# Fitting a nanobody to an SMI1/KNR4 family protein

An exposed isoleucine sits among acidic residues on a helix of the target, an SMI1/KNR4 family protein from a Bacteroidota bacterium. Our nanobody faces this helix and the loops around it. Every structure and binding effect here is a computer prediction, not a measurement.

Target sequence: MKKIDFYDVGNPIIQKDIDDFEAKFNIRLPQNYKKLLLRFNGGIPSEDCIYIDGEEGSIGGFYSLTRNEALLENAITDFQLIEDIIPKNYVPIAYDAFGNPYCISIDKKNYGEIFCWFLDTGDEEGIFVANTLEEFLGGEI

Starting nanobody: QVQLVESGGGLVQAGGSLRLSCAASGFTYPPRIMAWYRQAPGKEREWVAAIIPYYGTLKYADSVKGRFTISRDNAKNTVYLQMNSLKPEDTAVYYCYVFARLFYWGQGTQVTVSA

In silico complex, binder last:
């Protein structure tokens, strides 16, 4: 399995930045996602093609702890608090070309699985995308 | 391309009122959320109030419920924050924020509430 690569990456962060974020939102992020944040802090995967229910989708980019245009904090606040359409146990981590969020589960029953919420369809539930973040990205982190 | 311009900040005594305005322009996609955030010195930026234009839904942080009112000009993408019964703890830079596929921020306007 090949190593993943990203471009247009965010500013470097350290483990303390992630620890502070987890404390603020009272969540425990999956270790593989925290590794991704430490490596790239957002950005766009070089291989951005994925499949959802047999149909082609794309990854537009990952939310960043520091990039104002794509702040992870805003995605959580917008989707989980303001709109209240994504449950707190599904953390938005990335988005497609249309701004639909890809979320990673922190629920014990499906921990680390990837789901997508298609905002324009009015779907109340996420659509399963991948079993793991590595599968979602098509490579090793 | 996208511009968010805040106005209406200033100095006011506790118990007073201020009205903030945000003129939003240059969006390709319709706004999904229009909101106000604030950041006090040495603190994290925090959400204050939001409108969800599609539903007309208004949302408020607990700390401002009953004192602040968010509204929108139906003819333009201009959002307002009416702030009444101001307290010294409301002192902050207030930021206009729009979610419209991506996240957009204004430059902020200072609100200072003296005891």
């Amino acid at each position: 399995m090949k190593k993943i690569d990203f471009y247009d990456v965010g500013n470097p962060i350290i483990q303390k930045d992630i620890d502070d974020f987890e404390a603020k939102f009272n969540i425990r992020l999956p270790q593989n996602y925290k590794k991704l944040l430490l490596r790239f802090n957002g950005g766009i995967p070089s291989e951005d093609c994925i499949y959802i229910d047999g149909e082609e989708g794309s990854i537009g980019g990952f939310y960043s702890l520091t990039r104002n245009e794509a702040l992870l904090e805003n995605a959580i606040t917008d989707f989980q608090l303001i709109e209240d359409i994504i449950p707190k146990n599904y953390v938005p981590i990335a988005y497609d070309a249309f701004g639909n969020p890809y979320c990673i589960s922190i629920d014990k029953k499906n921990y680390g699985e990837i789901f997508c919420w298609f905002l324009d369809t009015g779907d109340e539930e996420g659509i399963f995308v991948a079993n793991t973040l590595e599968e979602f990205l098509g490579g090793e982190i | 391309q996208v511009q968010l311009v805040e106005s209406g900040g200033g100095l006011v005594q506790a118990g007073g009122s201020l009205r903030l305005s945000c003129a939003a322009s240059g969006f390709t996609y319709p706004p999904r959320i229009m909101a106000w955030y604030r950041q006090a010195p040495g603190k994290e930026r925090e959400w204050v109030a939001a409108i969800i234009p599609y539903y007309g839904t208004l949302k408020y942080a607990d700390s401002v419920k009953g004192r602040f009112t968010i509204s929108r000009d139906n003819a333009k993408n201009t959002v307002y924050l009416q702030m009444n019964s101001l307290k010294p703890e409301d002192t902050a830079v207030y930021y206009c924020y729009v979610f419209a596929r991506l996240f957009y921020w204004g430059q902020g306007t200072q609100v200072t509430v003296s005891a």

Residues are numbered sequentially along each chain, not by an antibody scheme. Each trial modifies the current lead, initially the starting nanobody, and is judged against it.

## CDR3 and the target's helix and loops

Problem 1. What happens with Y97→W and F103→T, both in the binder's CDR3?

Solution. The pair is predicted to be strongly deleterious and is dropped. In the current lead, Y97 lies against target N74 and hydrogen-bonds to D78. Binder F103 nestles among target Y63, E69, A70, L71, N74 and A75, with a backbone hydrogen bond to E69. The variant cannot be placed reliably, so its contacts are unknown. Threonine may underfill that pocket, or tryptophan may crowd the helix.

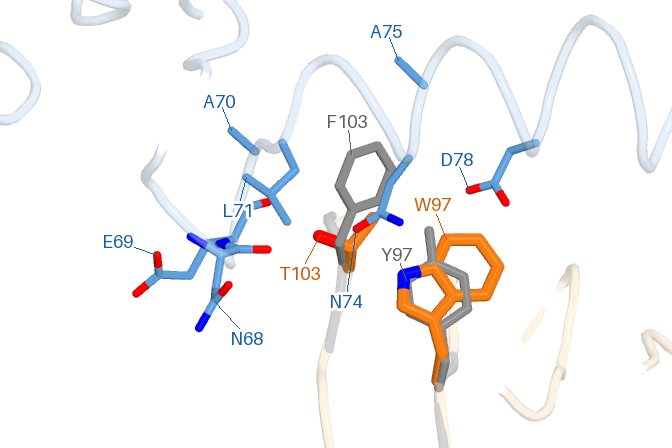
Y97→W and F103→T overlaid on the earlier pose near target E69, L71, N74 and D78, with old side chains gray, new ones orange and target residues blue. Here and below, any dashes link polar atoms that lie close in one sampled model; the discussion ignores those that don't recur across predictions.

Problem 2. How does the binder fare with A50→L in CDR2 and R101→F in CDR3?

Solution. It is inferior by the score, so neither replacement stays. Phenylalanine rests against target A97, F98 and G99 but lacks arginine's hydrogen bond to the A97 backbone. Leucine keeps alanine's contact with target I82, yet binder W47 loses L81 and I82, and binder I52 loses I82. Crowding at position 50 is plausible, though not isolated here.

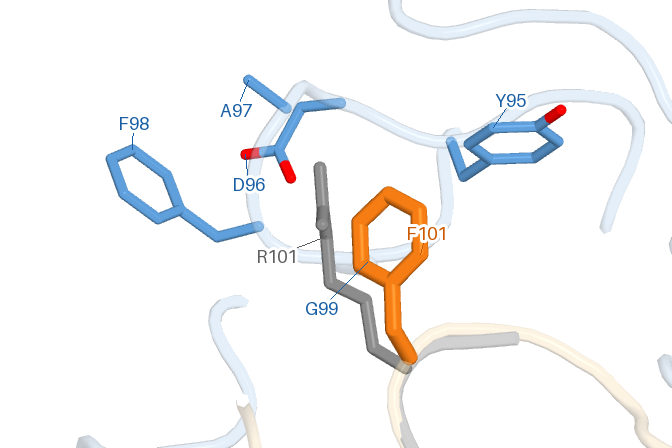
R101→F beside target A97, F98 and G99.

Problem 3. What does L102→Y do in CDR3?

Solution. It is predicted to be neutral, and leucine stays. Leucine leans on target Y95, whereas tyrosine only grazes A97. Elsewhere, binder R32 gains a hydrogen bond to the target L119 backbone while binder F103 loses its bond to E69, so gains and losses may cancel.

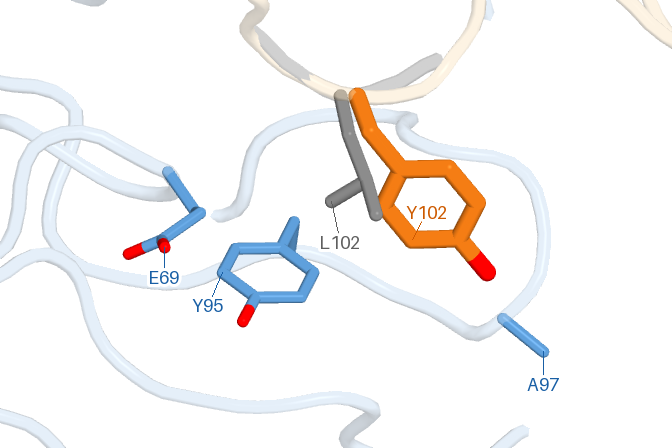
L102→Y with target E69, Y95 and A97.

## Along the acidic helix

Problem 4. What follows from I52→T in CDR2?

Solution. The variant is more likely to bind, by the model, and becomes the current lead. Isoleucine contacts target I82 and E83, while threonine just brushes I82. Binder K59 shifts its hydrogen bond from the backbone of target I82 to that of L81, and binder F99 moves from D78 to L119. A smaller, polar residue may suit the charged E83 nearby, although the contacts alone do not explain the gain.

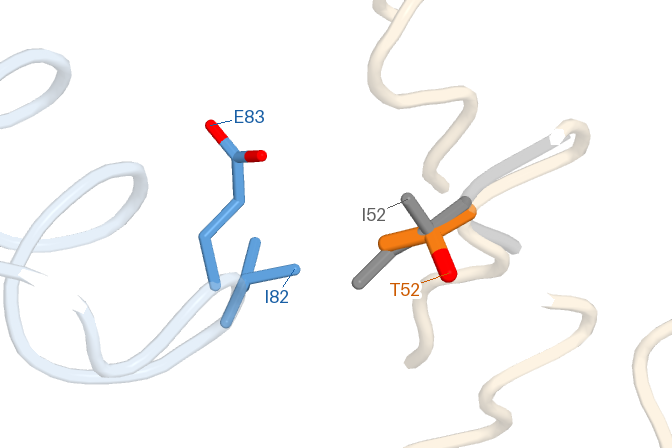
I52→T next to target I82 and E83.

Problem 5. How do Y97→N and F99→G in CDR3 compare with the current lead?

Solution. The result is far inferior by the score and is discarded. Beforehand, binder Y97 meets target N74 and D78, and binder F99 meets F79 and L119. Afterward, the model finds no dependable arrangement. Removing both rings probably strips away contact surface, and glycine may loosen the loop.

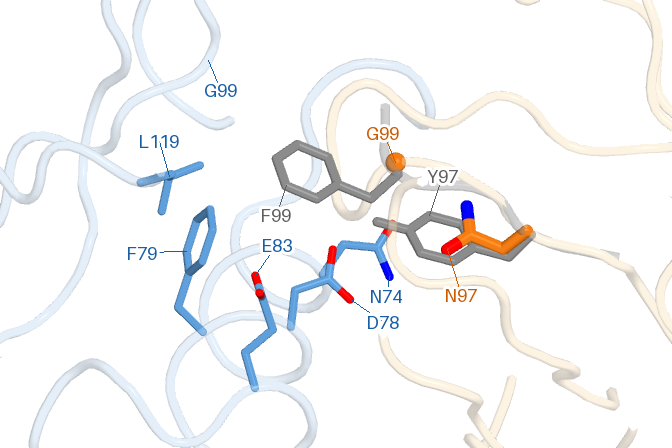
Y97→N and F99→G overlaid on the earlier pose, with target N74, D78, F79 and L119.

## The target loops around F98 and L119

Problem 6. What is the effect of Y29→F in CDR1 together with P53→V in CDR2?

Solution. The pair is predicted to be beneficial, and both enter the current lead. Y29 has no lasting contact, but phenylalanine, lacking the hydroxyl, settles against target F98. Position 53 has no steady partner before or after. Binder K59 and R101 also gain hydrogen bonds to the backbones of target I82 and A97, respectively. The aromatic contact is an attractive explanation, but valine could contribute by reshaping CDR2.

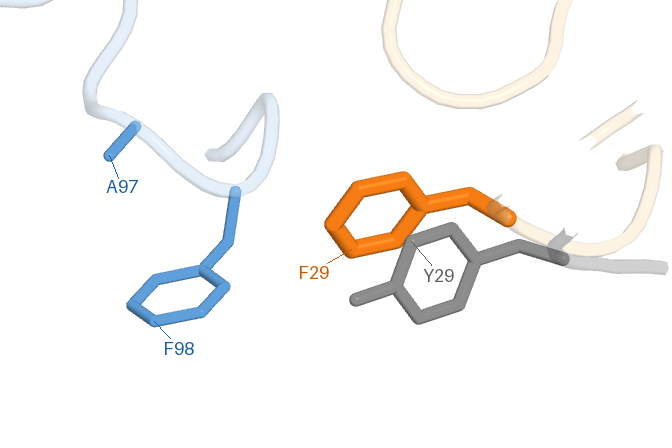
Y29→F near target A97 and F98.

Problem 7. Where does R32→L in CDR1 leave the design?

Solution. By the model it is much less likely to bind, so arginine stays. R32 forms salt bridges with target E83 and D120 and lies against L119. Leucine, shorter and uncharged, scarcely reaches E83 and L119. This acidic patch appears to need a long, positive partner.

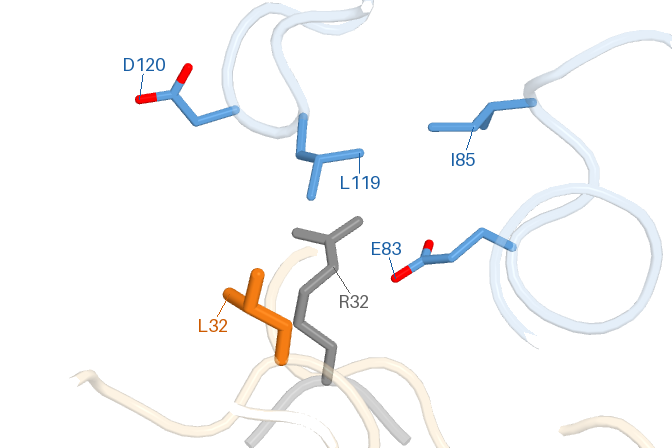
R32→L among target E83, I85, L119 and D120.

Problem 8. And what of R101→G in CDR3?

Solution. The score is essentially unchanged, and the current lead keeps R101. Arginine hydrogen-bonds to the target A97 backbone and contacts F98, while glycine only skims F98 and G99. Unlike the salt bridges of binder R32, these contacts seem dispensable.

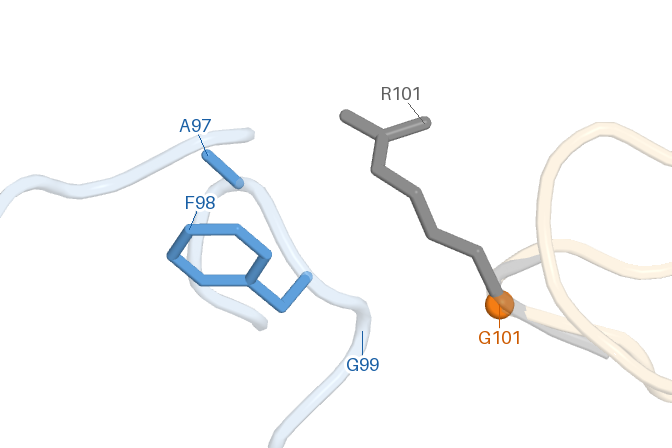
R101→G beside target A97, F98 and G99.

## Around target D78 and I82

Problem 9. What does the model make of F99→N in CDR3?

Solution. This variant is superior by the score and becomes the current lead. Phenylalanine presses against target D78 and F79, whereas asparagine hydrogen-bonds to D78. Binder R101 also gains contact with target G99. An amide that donates a hydrogen bond is probably a better neighbor for a carboxylate than a nonpolar ring is.

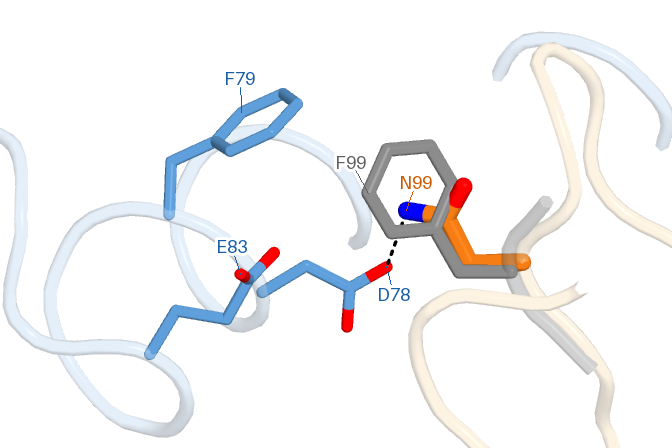
F99→N with target D78, F79 and E83.

Problem 10. How does A50→Y in CDR2 turn out?

Solution. It is predicted to be deleterious, and alanine remains. Either residue touches target I82, but with tyrosine, binder W47 loses L81 and I82, and binder K59 loses its bond to the L81 backbone. W47 loses the same contacts in the variant carrying L50, suggesting that bulk here displaces a useful neighbor.

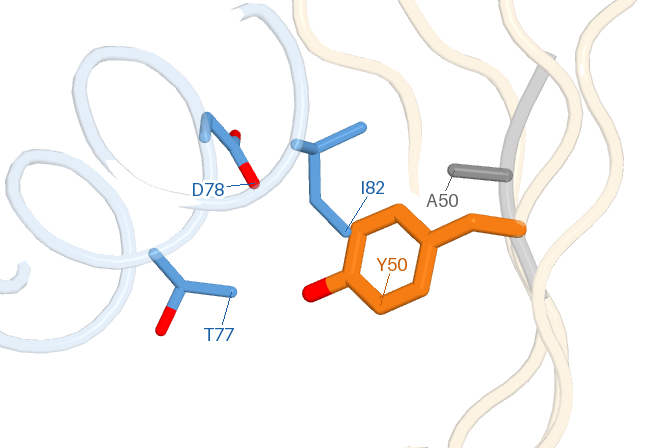
A50→Y near target T77, D78 and I82.

Problem 11. What comes of I33→N in CDR1?

Solution. Binding becomes less likely, by the model, and the replacement is dropped. Isoleucine fits against target D78, I82 and E83. Asparagine keeps I82 and hydrogen-bonds to both acids, but binder R32 loses its salt bridge to E83 and binder Y97 loses its close fit against D78. New hydrogen bonds may cost more than they return when they disturb existing partners.

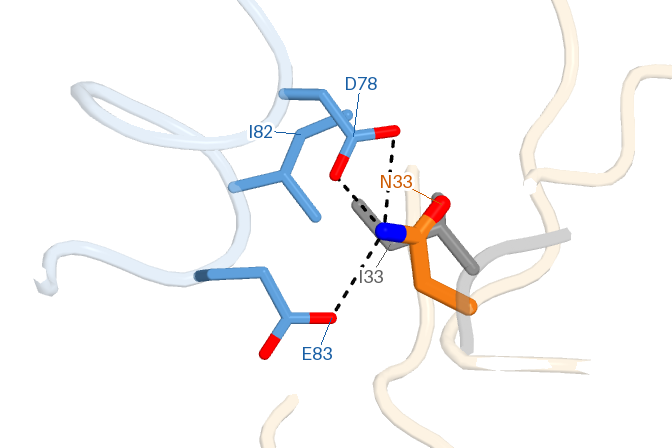
I33→N facing target D78, I82 and E83.

Problem 12. What if F29→Y in CDR1 accompanies Y97→H in CDR3?

Solution. The combination is far inferior by the score and is not kept. Position 29 still contacts target F98. Histidine retains the contact with target N74 and the hydrogen bond to D78, but not tyrosine's snug fit against D78. A hydrogen bond alone may be insufficient at 97, though the restored hydroxyl at 29 could share the blame.

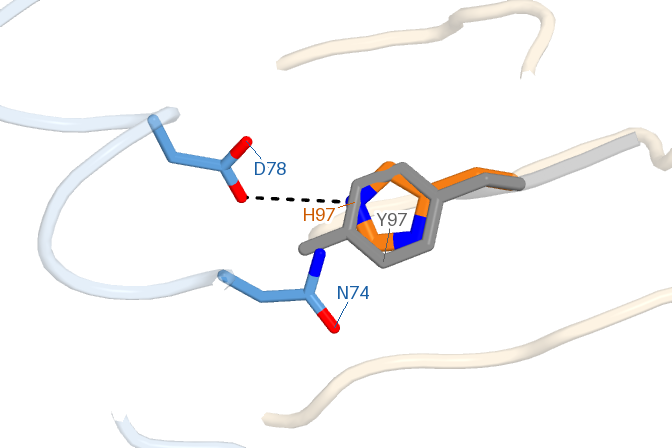
Y97→H beside target N74 and D78.

Problem 13. How does the design respond to F29→L in CDR1 and N99→P in CDR3?

Solution. A strongly deleterious effect is predicted, and the current lead stands. There, binder F29 meets target F98 and binder N99 bonds to D78, but the variant has no trustworthy placement to compare. Proline cannot donate that bond and restricts the backbone, while leucine gives up the aromatic ring. Either could matter.

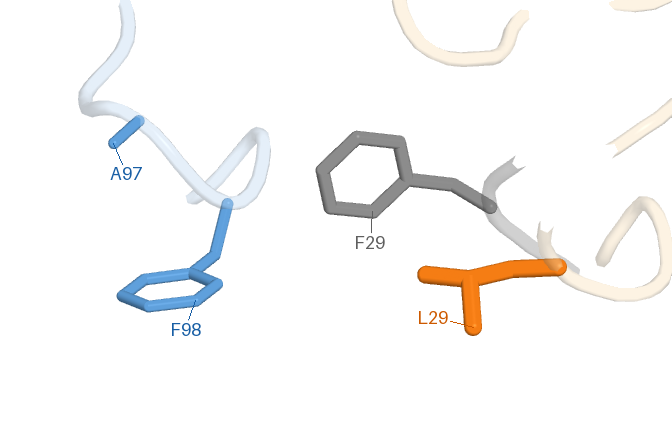
F29→L overlaid on the earlier pose near target A97 and F98.

Problem 14. What results from K59→Y in CDR2 with Y97→R in CDR3?

Solution. The model makes this variant much less likely to bind, and it is set aside. Arginine still touches target N74 but trades tyrosine's ring contact and hydrogen bond with D78 for a salt bridge. Tyrosine at 59 contacts target I82 and keeps lysine's bond to its backbone, but loses the bond to L81. Binder W47 and F103 also lose target L81 and L71, respectively. The new charge pair apparently cannot offset the looser fit, whichever replacement causes it.

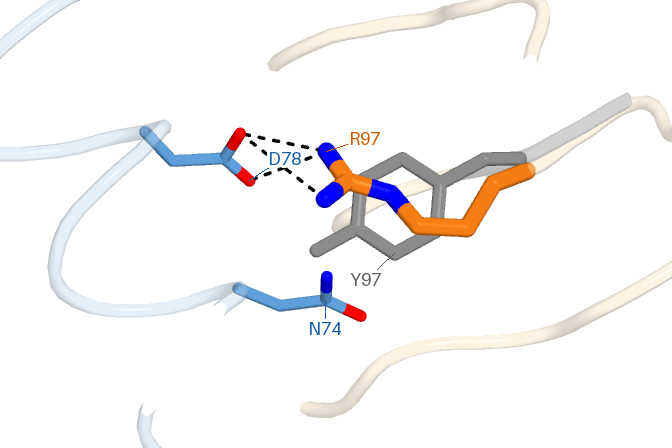
Y97→R beside target N74 and D78.

Problem 15. What does I33→Y bring to CDR1?

Solution. It is far inferior by the score, so isoleucine stays. Both residues contact target D78, I82 and E83, but with tyrosine the binder's framework suffers: Y37 and R45 lose hydrogen bonds to target N74 and N68, and W47 loses target L81. The larger ring may tilt the nanobody, a cost that new CDR3 contacts do not seem to repay.

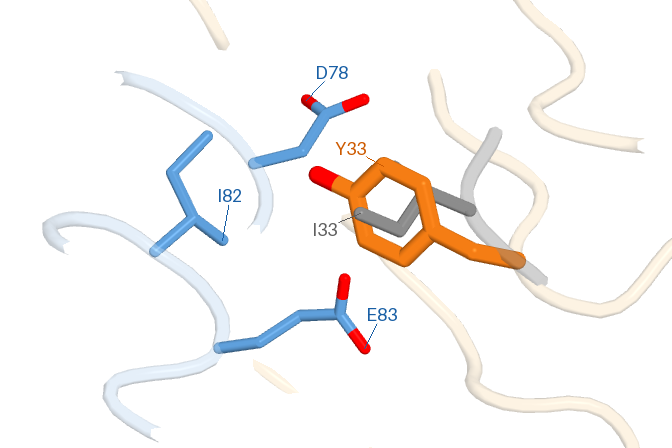
I33→Y facing target D78, I82 and E83.

Problem 16. How do M34→L in CDR1 and T52→I in CDR2 fare together?

Solution. They are predicted to be deleterious and are not adopted. Neither residue at 34 holds a target contact. Isoleucine at 52 sits more firmly on target I82 and E83 than threonine does, but binder R45 and K59 lose hydrogen bonds to target N68 and the L81 backbone. This agrees with trial 4, although M34→L may contribute.

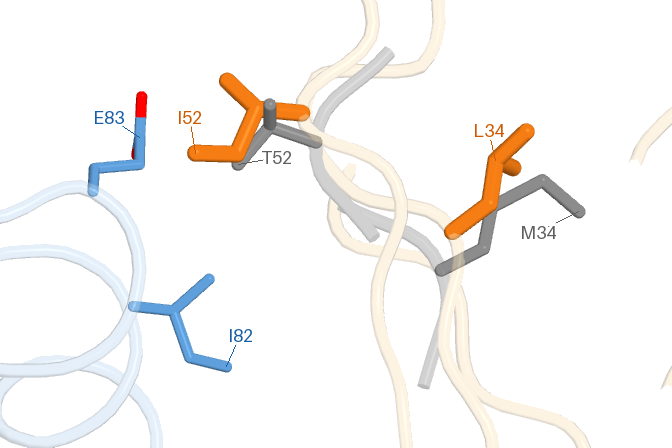
T52→I and M34→L with target I82 and E83.

## The whole interface

The best design comes from trial 9 and carries Y29→F, I52→T, P53→V and F99→N. It is far superior to the start by the score, and its interface is modelled with confidence.

Final nanobody: QVQLVESGGGLVQAGGSLRLSCAASGFTFPPRIMAWYRQAPGKEREWVAAITVYYGTLKYADSVKGRFTISRDNAKNTVYLQMNSLKPEDTAVYYCYVNARLFYWGQGTQVTVSA

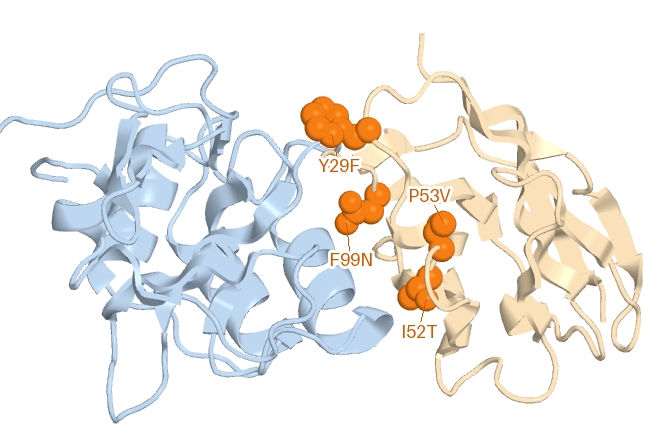
The final complex, with the target pale blue, the binder pale orange and side chains that differ from the start as orange spheres.

The predictions favor a binder that meets target D78 with tyrosine at 97 and asparagine at 99, and bridges target E83 and D120 with arginine at 32. Around target I82, they favor a medium-sized hydrophobic residue at 33, a small one at 50 that leaves room for binder W47, and threonine over isoleucine at 52. The best design also has F103 in the pocket by target L71, F29 against target F98 and K59 bonded to the helix backbone, though these positions, like 97, are only tested in pairs. Binder positions 101 and 102 appear more forgiving.

By the model, the things to avoid are losing the charge at 32, adding bulk at 33 or 50, and making new polar contacts at the expense of established ones. Every variant that replaces binder Y97 is also far inferior by the score, so that tyrosine is best kept.